# Mutating a nanobody against an Smr domain-containing protein

The starting design is a 125-residue nanobody (VHH) that sits against its target mainly through CDR3. The target is an Smr domain-containing protein from the Terrabacteria group, possibly a single domain of it.

Target sequence: MYRVDLHLKGETTESALYHLKQAIALSRKQHEKVLCAIVGYGSRGGTHKIQTAVLQELAVLKEKKQVKDYIIGSDMDLFSPRYQQLKGKEWIPEEVKRAKNPGEVIIIL

Starting nanobody: QVQLVESGGGLVQAGGSLRLSCAASGRTSSLYATGWFRQAPGKEREFVAAINLRDGSTYYADSVKGRFTISRDNAKNTVYLQMNSLKPEDTAVYYCAAETPPFLPYDDENVYDYWGQGTQVTVSS

A model of the two together, with the target as the first chain:
């Protein structure tokens, strides 16, 4: 599983989306089923711009069937409706499911 | 673009030390990490060490932990690999590599966009 850090110091939403697309392309080339995007949370306070832009882009990519599904790490919980509906959750490593990291978005390819 | 130039390779006796340098030029402000890989004759290229250029975190292959140290001089855009207690099995061509998308894991050569030409390290008994 690859990880891409989209919450670097000075990262713009434009740059983050460019790197997200590069990470998707690399992951597909290497036949990976899952990609983890680090979008940040909590420690920087309400810095939601990167997360919001990434989720909006993933919604578009999912509609175009260019990704299978995606989930915020904190939603990886048996009682979460989002997790119950998640396609391809069997491909997510168990340590990632247990971590439930709110600063991550897990992308099913 | 980014160019990487390795230096500091050579011939050394077992138990000796060498310091490798990886000097970066060009659009170096876009670099996220620098890694060292090595390839011995007849073997696949293998991970040695990496440094995150943003937070200074370091990563090592098990075979070099405690003997090799990776470090950075930000003012010179140069990354160093200090190699101590060298063994004949450390004989290889050493490559530095750098990435601009901040991809993990650092030990996967596929995440690196830029590569140097390599420097020979030969450790004699």
């Amino acid at each position: 599983m690859y990880r891409v850090d989209l919450h670097l110091k000075g990262e713009t939403t434009e740059s983050a989306l460019y790197h997200l697309k590069q990470a998707i392309a690399l992951s597909r080339k290497q036949h990976e089923k899952v990609l983890c995007a680090i979008v940040g949370y909590g420690s920087r306070g309400g810095t939601h711009k990167i997360q919001t832009a990434v989720l909006q882009e993933l919604a578009v990519l999912k509609e175009k069937k260019q990704v299978k599904d995606y989930i915020i790490g904190s939603d990886m919980d048996l009682f979460s409706p989002r997790y119950q509906q998640l396609k391809g959750k069997e491909w997510i490593p168990e340590e990632v499911k247990r971590a439930k990291n709110p600063g991550e978005v897990i992308i099913i390819l | 673009q980014v160019q990487l130039v390795e230096s500091g390779g050579g011939l050394v006796q077992a138990g000796g030390s060498l310091r490798l340098s990886c000097a970066a030029s060009g659009r170096t402000s876009s670099l996220y990490a620098t890694g060292w890989f090595r390839q011995a004759p007849g073997k696949e290229r293998e991970f040695v060490a990496a440094i995150n250029l943003r937070d200074g975190s370091t990563y090592y292959a098990d075979s070099v932990k405690g003997r090799f140290t990776i470090s950075r001089d930000n003012a010179k855009n140069t990354v160093y690999l200090q190699m101590n207690s060298l063994k004949p099995e450390d004989t290889a061509v050493y490559y530095c590599a750098a990435e601009t998308p901040p991809f993990l894991p650092y030990d996967d050569e596929n995440v690196y966009d830029y590569w140097g030409q390599g420097t020979q390290v030969t450790v004699s008994s």

All structures and outcomes here are computed predictions, not experimental observations. Numbering runs sequentially along each chain, without an antibody scheme.

Binder P102 and L104 form backbone-to-backbone hydrogen bonds with D5 and R3 of a target strand. Between them, F103 lies against target V4 and helix residues Q22, A23 and L26. Further along CDR3, P105, D108 and V111 gather around target Y2, and N110 hydrogen-bonds to target Q30. Binder Y32 (CDR1) and R54 (CDR2) rest on target L8.

Each trial mutates the best design so far, called the template, and is compared with it.

## Trial 1: D108L

With D108L, the modelled interface deteriorates sharply. The CDR3 aspartate lies against target Y2 and hydrogen-bonds to it, which a leucine side chain cannot do. The variant has no reliable pose, so the cause is uncertain. D108 stays.

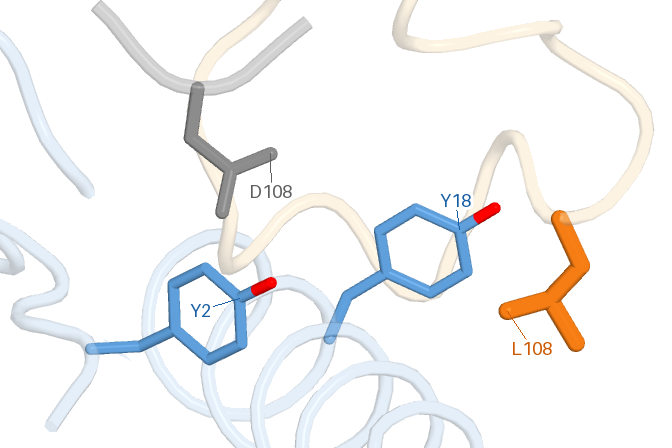
D108L laid onto the template's pose near target Y2 and Y18, with the old side chain gray, the new one orange and target residues blue. In every panel, a dashed line is a polar contact in that particular model; the text follows the consensus of the predictions, so the two can differ.

## Trial 2: Y32L

Y32L makes the modelled interface deteriorate and is dropped. The tyrosine rests on target L8, whereas the leucine variant cannot be placed with confidence. Hydrophobic character alone is apparently not enough at this CDR1 position.

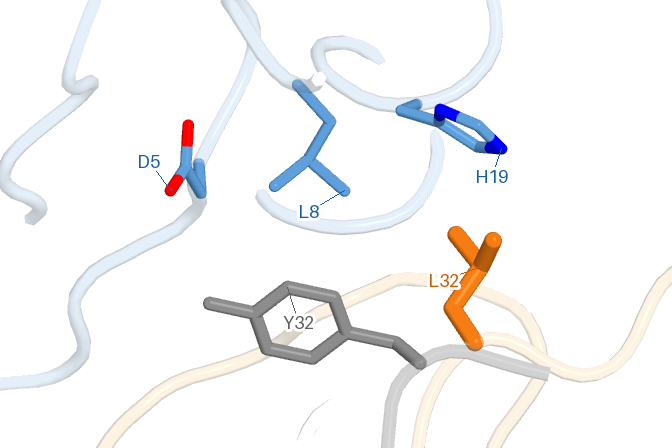
Y32L beside target D5, L8 and H19.

## Trial 3: P105N

P105N improves the modelled interface greatly. Asparagine keeps proline's contact with target Y2 and adds hydrogen bonds to the backbone of target M1 and R3. Proline has no hydrogen-bond donor, so the amide probably helps by extending the pairing along the target strand. Nearby, binder F103 trades target Q22 for Y2, and binder L104 gains target D5. This variant becomes the template.

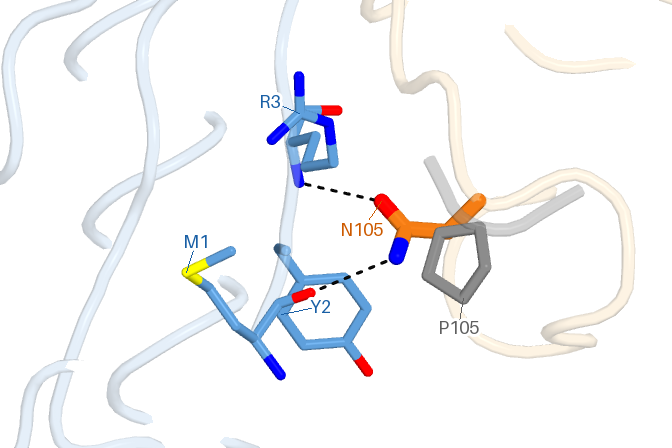
P105N with target M1, Y2 and R3.

## Trial 4: Y32F, P102N, N105Y and N110Y

When Y32F, P102N, N105Y and N110Y come together, the modelled interface deteriorates severely. They remove the proline that touches target V4, L8 and H19, along with the amides bonded to target M1, R3 and Q30. No dependable pose emerges, and no single mutation can be blamed. None is kept.

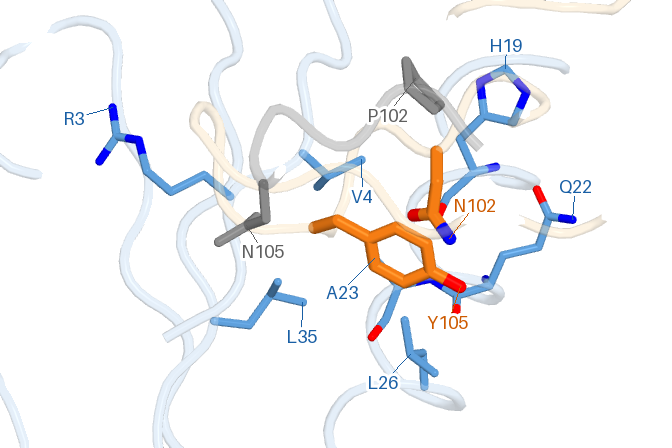
N105Y and P102N laid onto the template's pose, near target R3, V4, H19 and L26.

## Trial 5: R54Y, P101I, P102N and N105D

The modelled interface deteriorates under R54Y, P101I, P102N and N105D. Binder Y54 gains contact with target L8, and I101 touches target Q22 as proline does. N102 keeps the backbone bond to target D5 but loses V4 and H19. D105 bonds to the backbone of target R3 but no longer M1, perhaps because a carboxylate cannot donate hydrogen bonds. These losses may outweigh the gain, and the template stands.

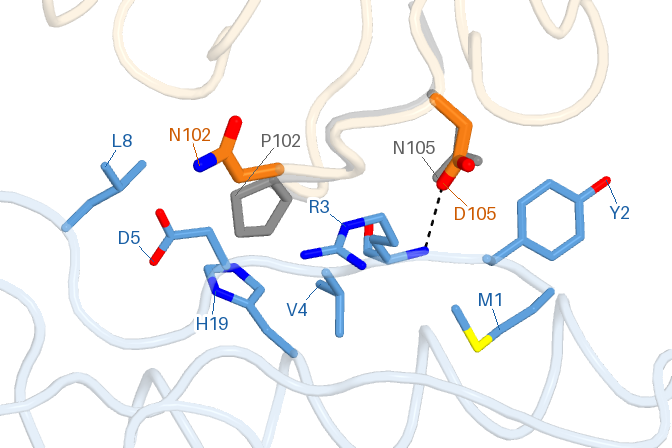
P102N and N105D along target M1 to D5, with L8 and H19.

## Trial 6: R54Q

R54Q leaves the modelled interface essentially unchanged. In this template the arginine has no consistent partner, and glutamine only grazes target L8, suggesting that this CDR2 position is peripheral. R54 is retained.

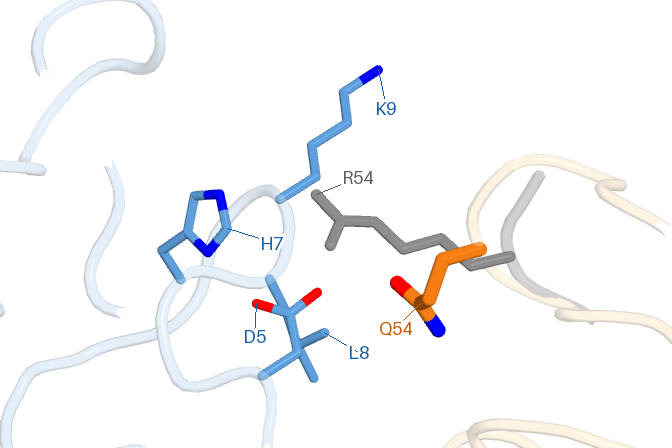
R54Q near target D5, H7, L8 and K9.

## Trial 7: P102S and N110L

P102S with N110L causes the modelled interface to deteriorate markedly. S102 preserves the backbone bond to target D5 but, like asparagine, misses V4 and H19. L110 still touches target Q30 without the hydrogen bond, and binder L104 loses target D5. Either mutation could be responsible, and both are discarded.

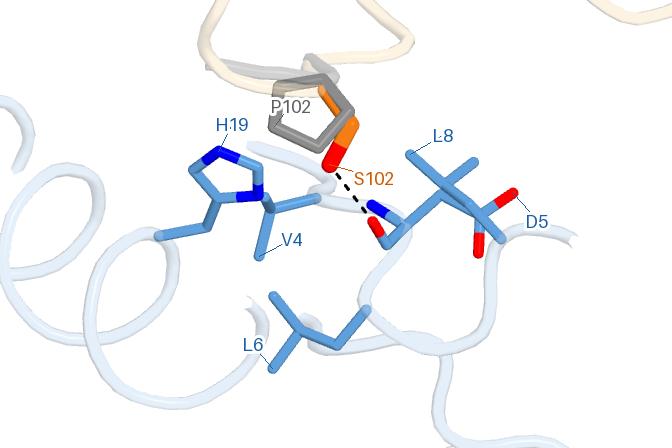
P102S among target V4, D5, L8 and H19.

## Trial 8: N105I

After N105I, the modelled interface deteriorates steeply. The variant has no trustworthy pose, but an isoleucine side chain cannot replace asparagine's hydrogen bonds to the backbone of target M1 and R3. Since proline also fares much worse here, the amide itself seems to matter. N105 remains.

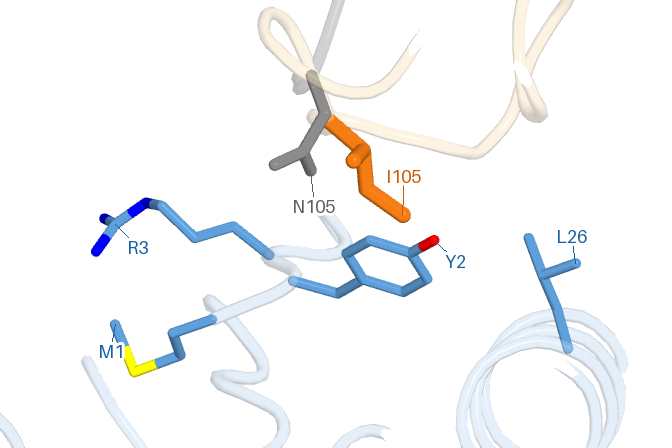
N105I with target M1, Y2, R3 and L26.

## Trial 9: P102N and L104I

Pairing P102N with L104I makes the modelled interface deteriorate greatly. N102 again gives up target V4 and H19, while I104 keeps its backbone bond to target R3 and exchanges D5 for I38. Binder Y32 gains a hydrogen bond to target H19 and binder P101 reaches A23, but binder D108 and N110 lose their bonds to target Y2 and Q30. The disturbance seems to spread along CDR3, and neither mutation is adopted.

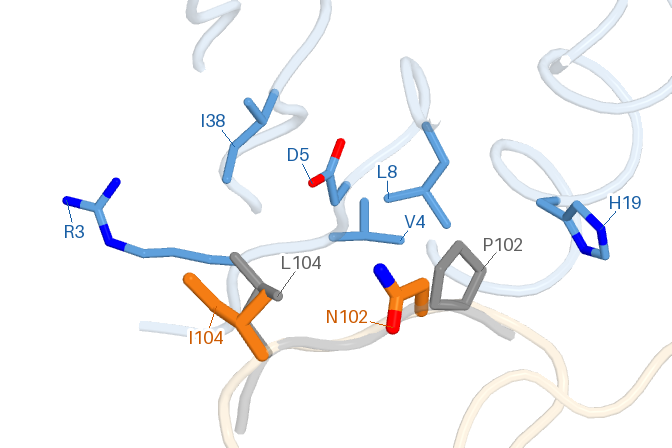
P102N and L104I with target R3, V4, D5, H19 and I38.

## Trial 10: P101Q and D108W

The modelled interface deteriorates heavily with P101Q and D108W. In the template, P101 touches target Q22 and D108 bonds to target Y2. A bulky tryptophan may be hard to accommodate, but without a credible pose the contacts cannot explain the result. The template is unchanged.

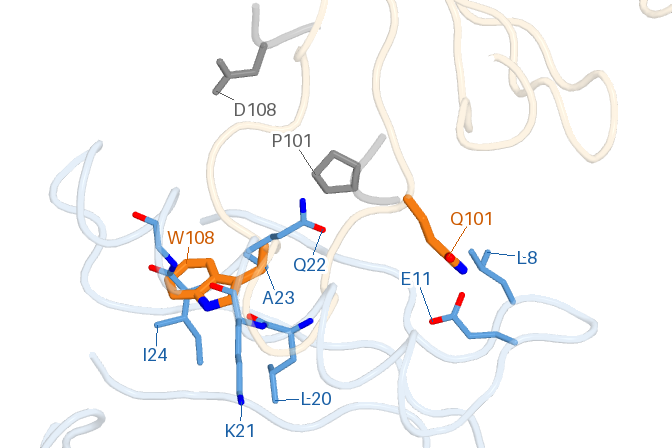
D108W and P101Q laid onto the template's pose, with target L8, E11 and L20 to A25.

## Trial 11: Y32F, P101I, L104V and D108S

With Y32F, P101I, L104V and D108S, the modelled interface improves. F32 touches target H19 as well as L8, and I101 extends from target Q22 to A23 and L26. V104 holds the backbone bond to target R3 but leaves D5. S108 only brushes target Y2, giving up the hydrogen bond there, and binder N110 loses its bond to Q30.

Broader nonpolar contact with the helix plausibly outweighs these losses, although no mutation is tested alone. All four enter the template.

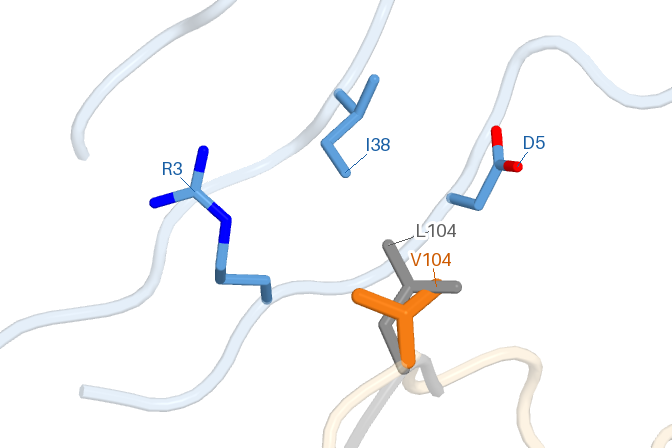
L104V beside target R3, D5 and I38.

## Trial 12: F103W and S108N

F103W and S108N together make the modelled interface deteriorate. Tryptophan keeps phenylalanine's contacts with target Y2, V4, A23 and L26 and adds R3 and L35, but binder I101 loses L26. N108, like serine, hardly reaches target Y2. The larger ring may crowd its neighbour, so extra contacts need not mean a better fit. The pair is set aside.

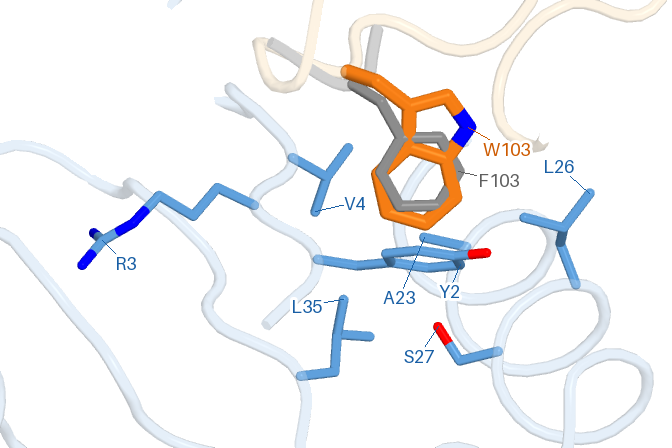
F103W among target Y2, V4, A23, L26 and L35.

## Trial 13: V104I

On making V104I, the modelled interface deteriorates sharply. The backbone bond to target R3 survives, but the residue now leans on V4 instead of R3, and the binder's pose shifts. Leucine, which is the same size, sits on R3 in earlier templates, so isoleucine's shape may be the difficulty. V104 stays.

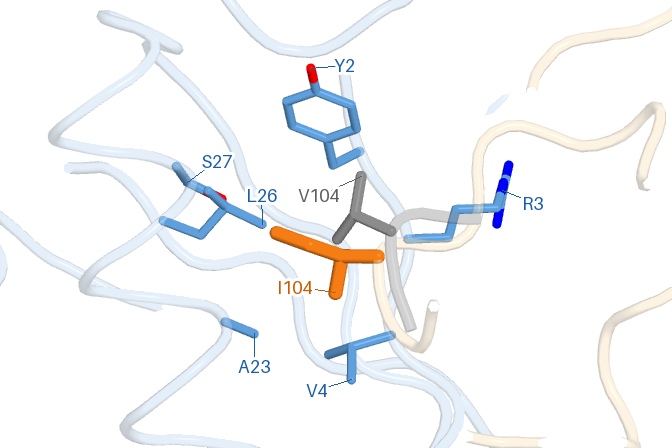
V104I, with the old binder laid onto the new pose, near target Y2, R3, V4 and L26.

## Trial 14: F32I and S108D

F32I combined with S108D improves the modelled interface. I32 keeps target L8 but loses H19, the restored D108 only skims target Y2, and binder P102 gains packing against target D5. CDR3 may settle more snugly on the strand, though these small changes do not clearly explain the gain. Both mutations are carried forward.

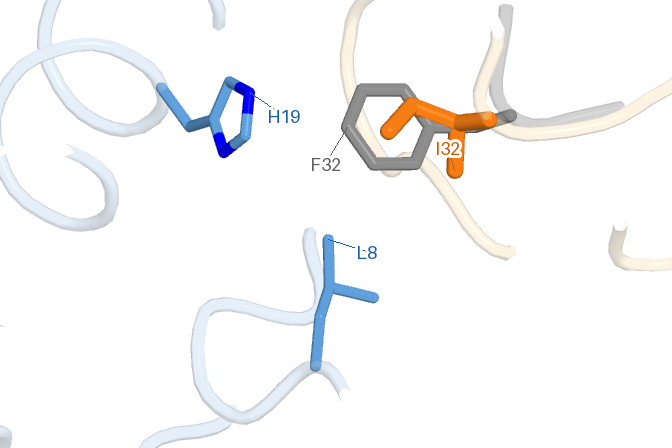
F32I beside target L8 and H19.

## Trial 15: F103M

The modelled interface holds about level with F103M. Methionine covers the same target Y2, V4, A23 and L26 and adds R3, while binder V111 gains target L26. A flexible hydrophobic chain can apparently stand in for the ring. The template keeps F103.

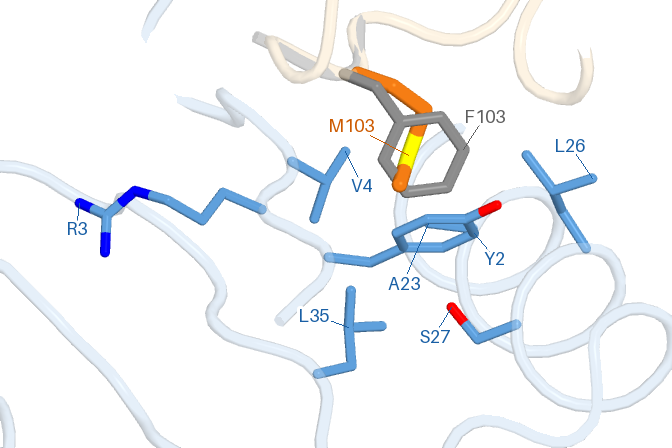
F103M among target Y2, R3, V4, A23 and L26.

## Trial 16: P102M and F103W

Under P102M and F103W, the modelled interface deteriorates severely. M102 retains the backbone bond to target D5 yet loses V4 and H19. W103 again reaches target R3 and L35 while binder I101 loses L26. Both patterns echo earlier trials, but their shares cannot be separated, and neither mutation is kept.

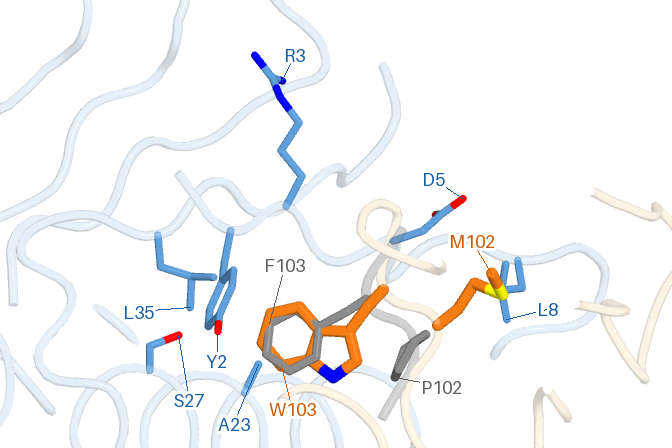
F103W and P102M with target R3, D5, L8, A23 and L35.

## The final design: Y32I, P101I, L104V and P105N

The best design overall comes from trial 14: QVQLVESGGGLVQAGGSLRLSCAASGRTSSLIATGWFRQAPGKEREFVAAINLRDGSTYYADSVKGRFTISRDNAKNTVYLQMNSLKPEDTAVYYCAAETIPFVNYDDENVYDYWGQGTQVTVSS

Its interface is predicted with confidence and improves greatly on that of the starting design.

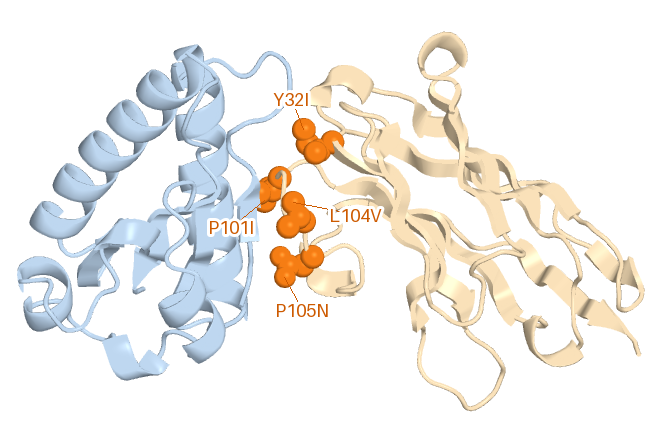
The whole final complex, with the target pale blue, the binder pale orange and side chains that differ from the start as orange spheres.

## What this target wants from a binder

The predictions favor a CDR3 that pairs with the target strand at R3 and D5 while laying nonpolar side chains against the neighbouring helix. The clearest preference is asparagine at binder position 105, bonding to the backbone of target M1 and R3. Proline is favored at 102, where it reaches target V4 and H19; every variant replacing it fares worse, though always alongside other mutations. Position 103 suits phenylalanine or methionine, between strand and helix.

Support for the binder's I101 against the helix, V104 on target R3 and I32 on target L8 comes from combined mutations. Binder N110 and V111 complete the interface at target Q30 and Y2.

The predictions argue against isoleucine at binder positions 104 and 105, leucine at 32, large hydrophobic residues at 108 and, less certainly, tryptophan at 103.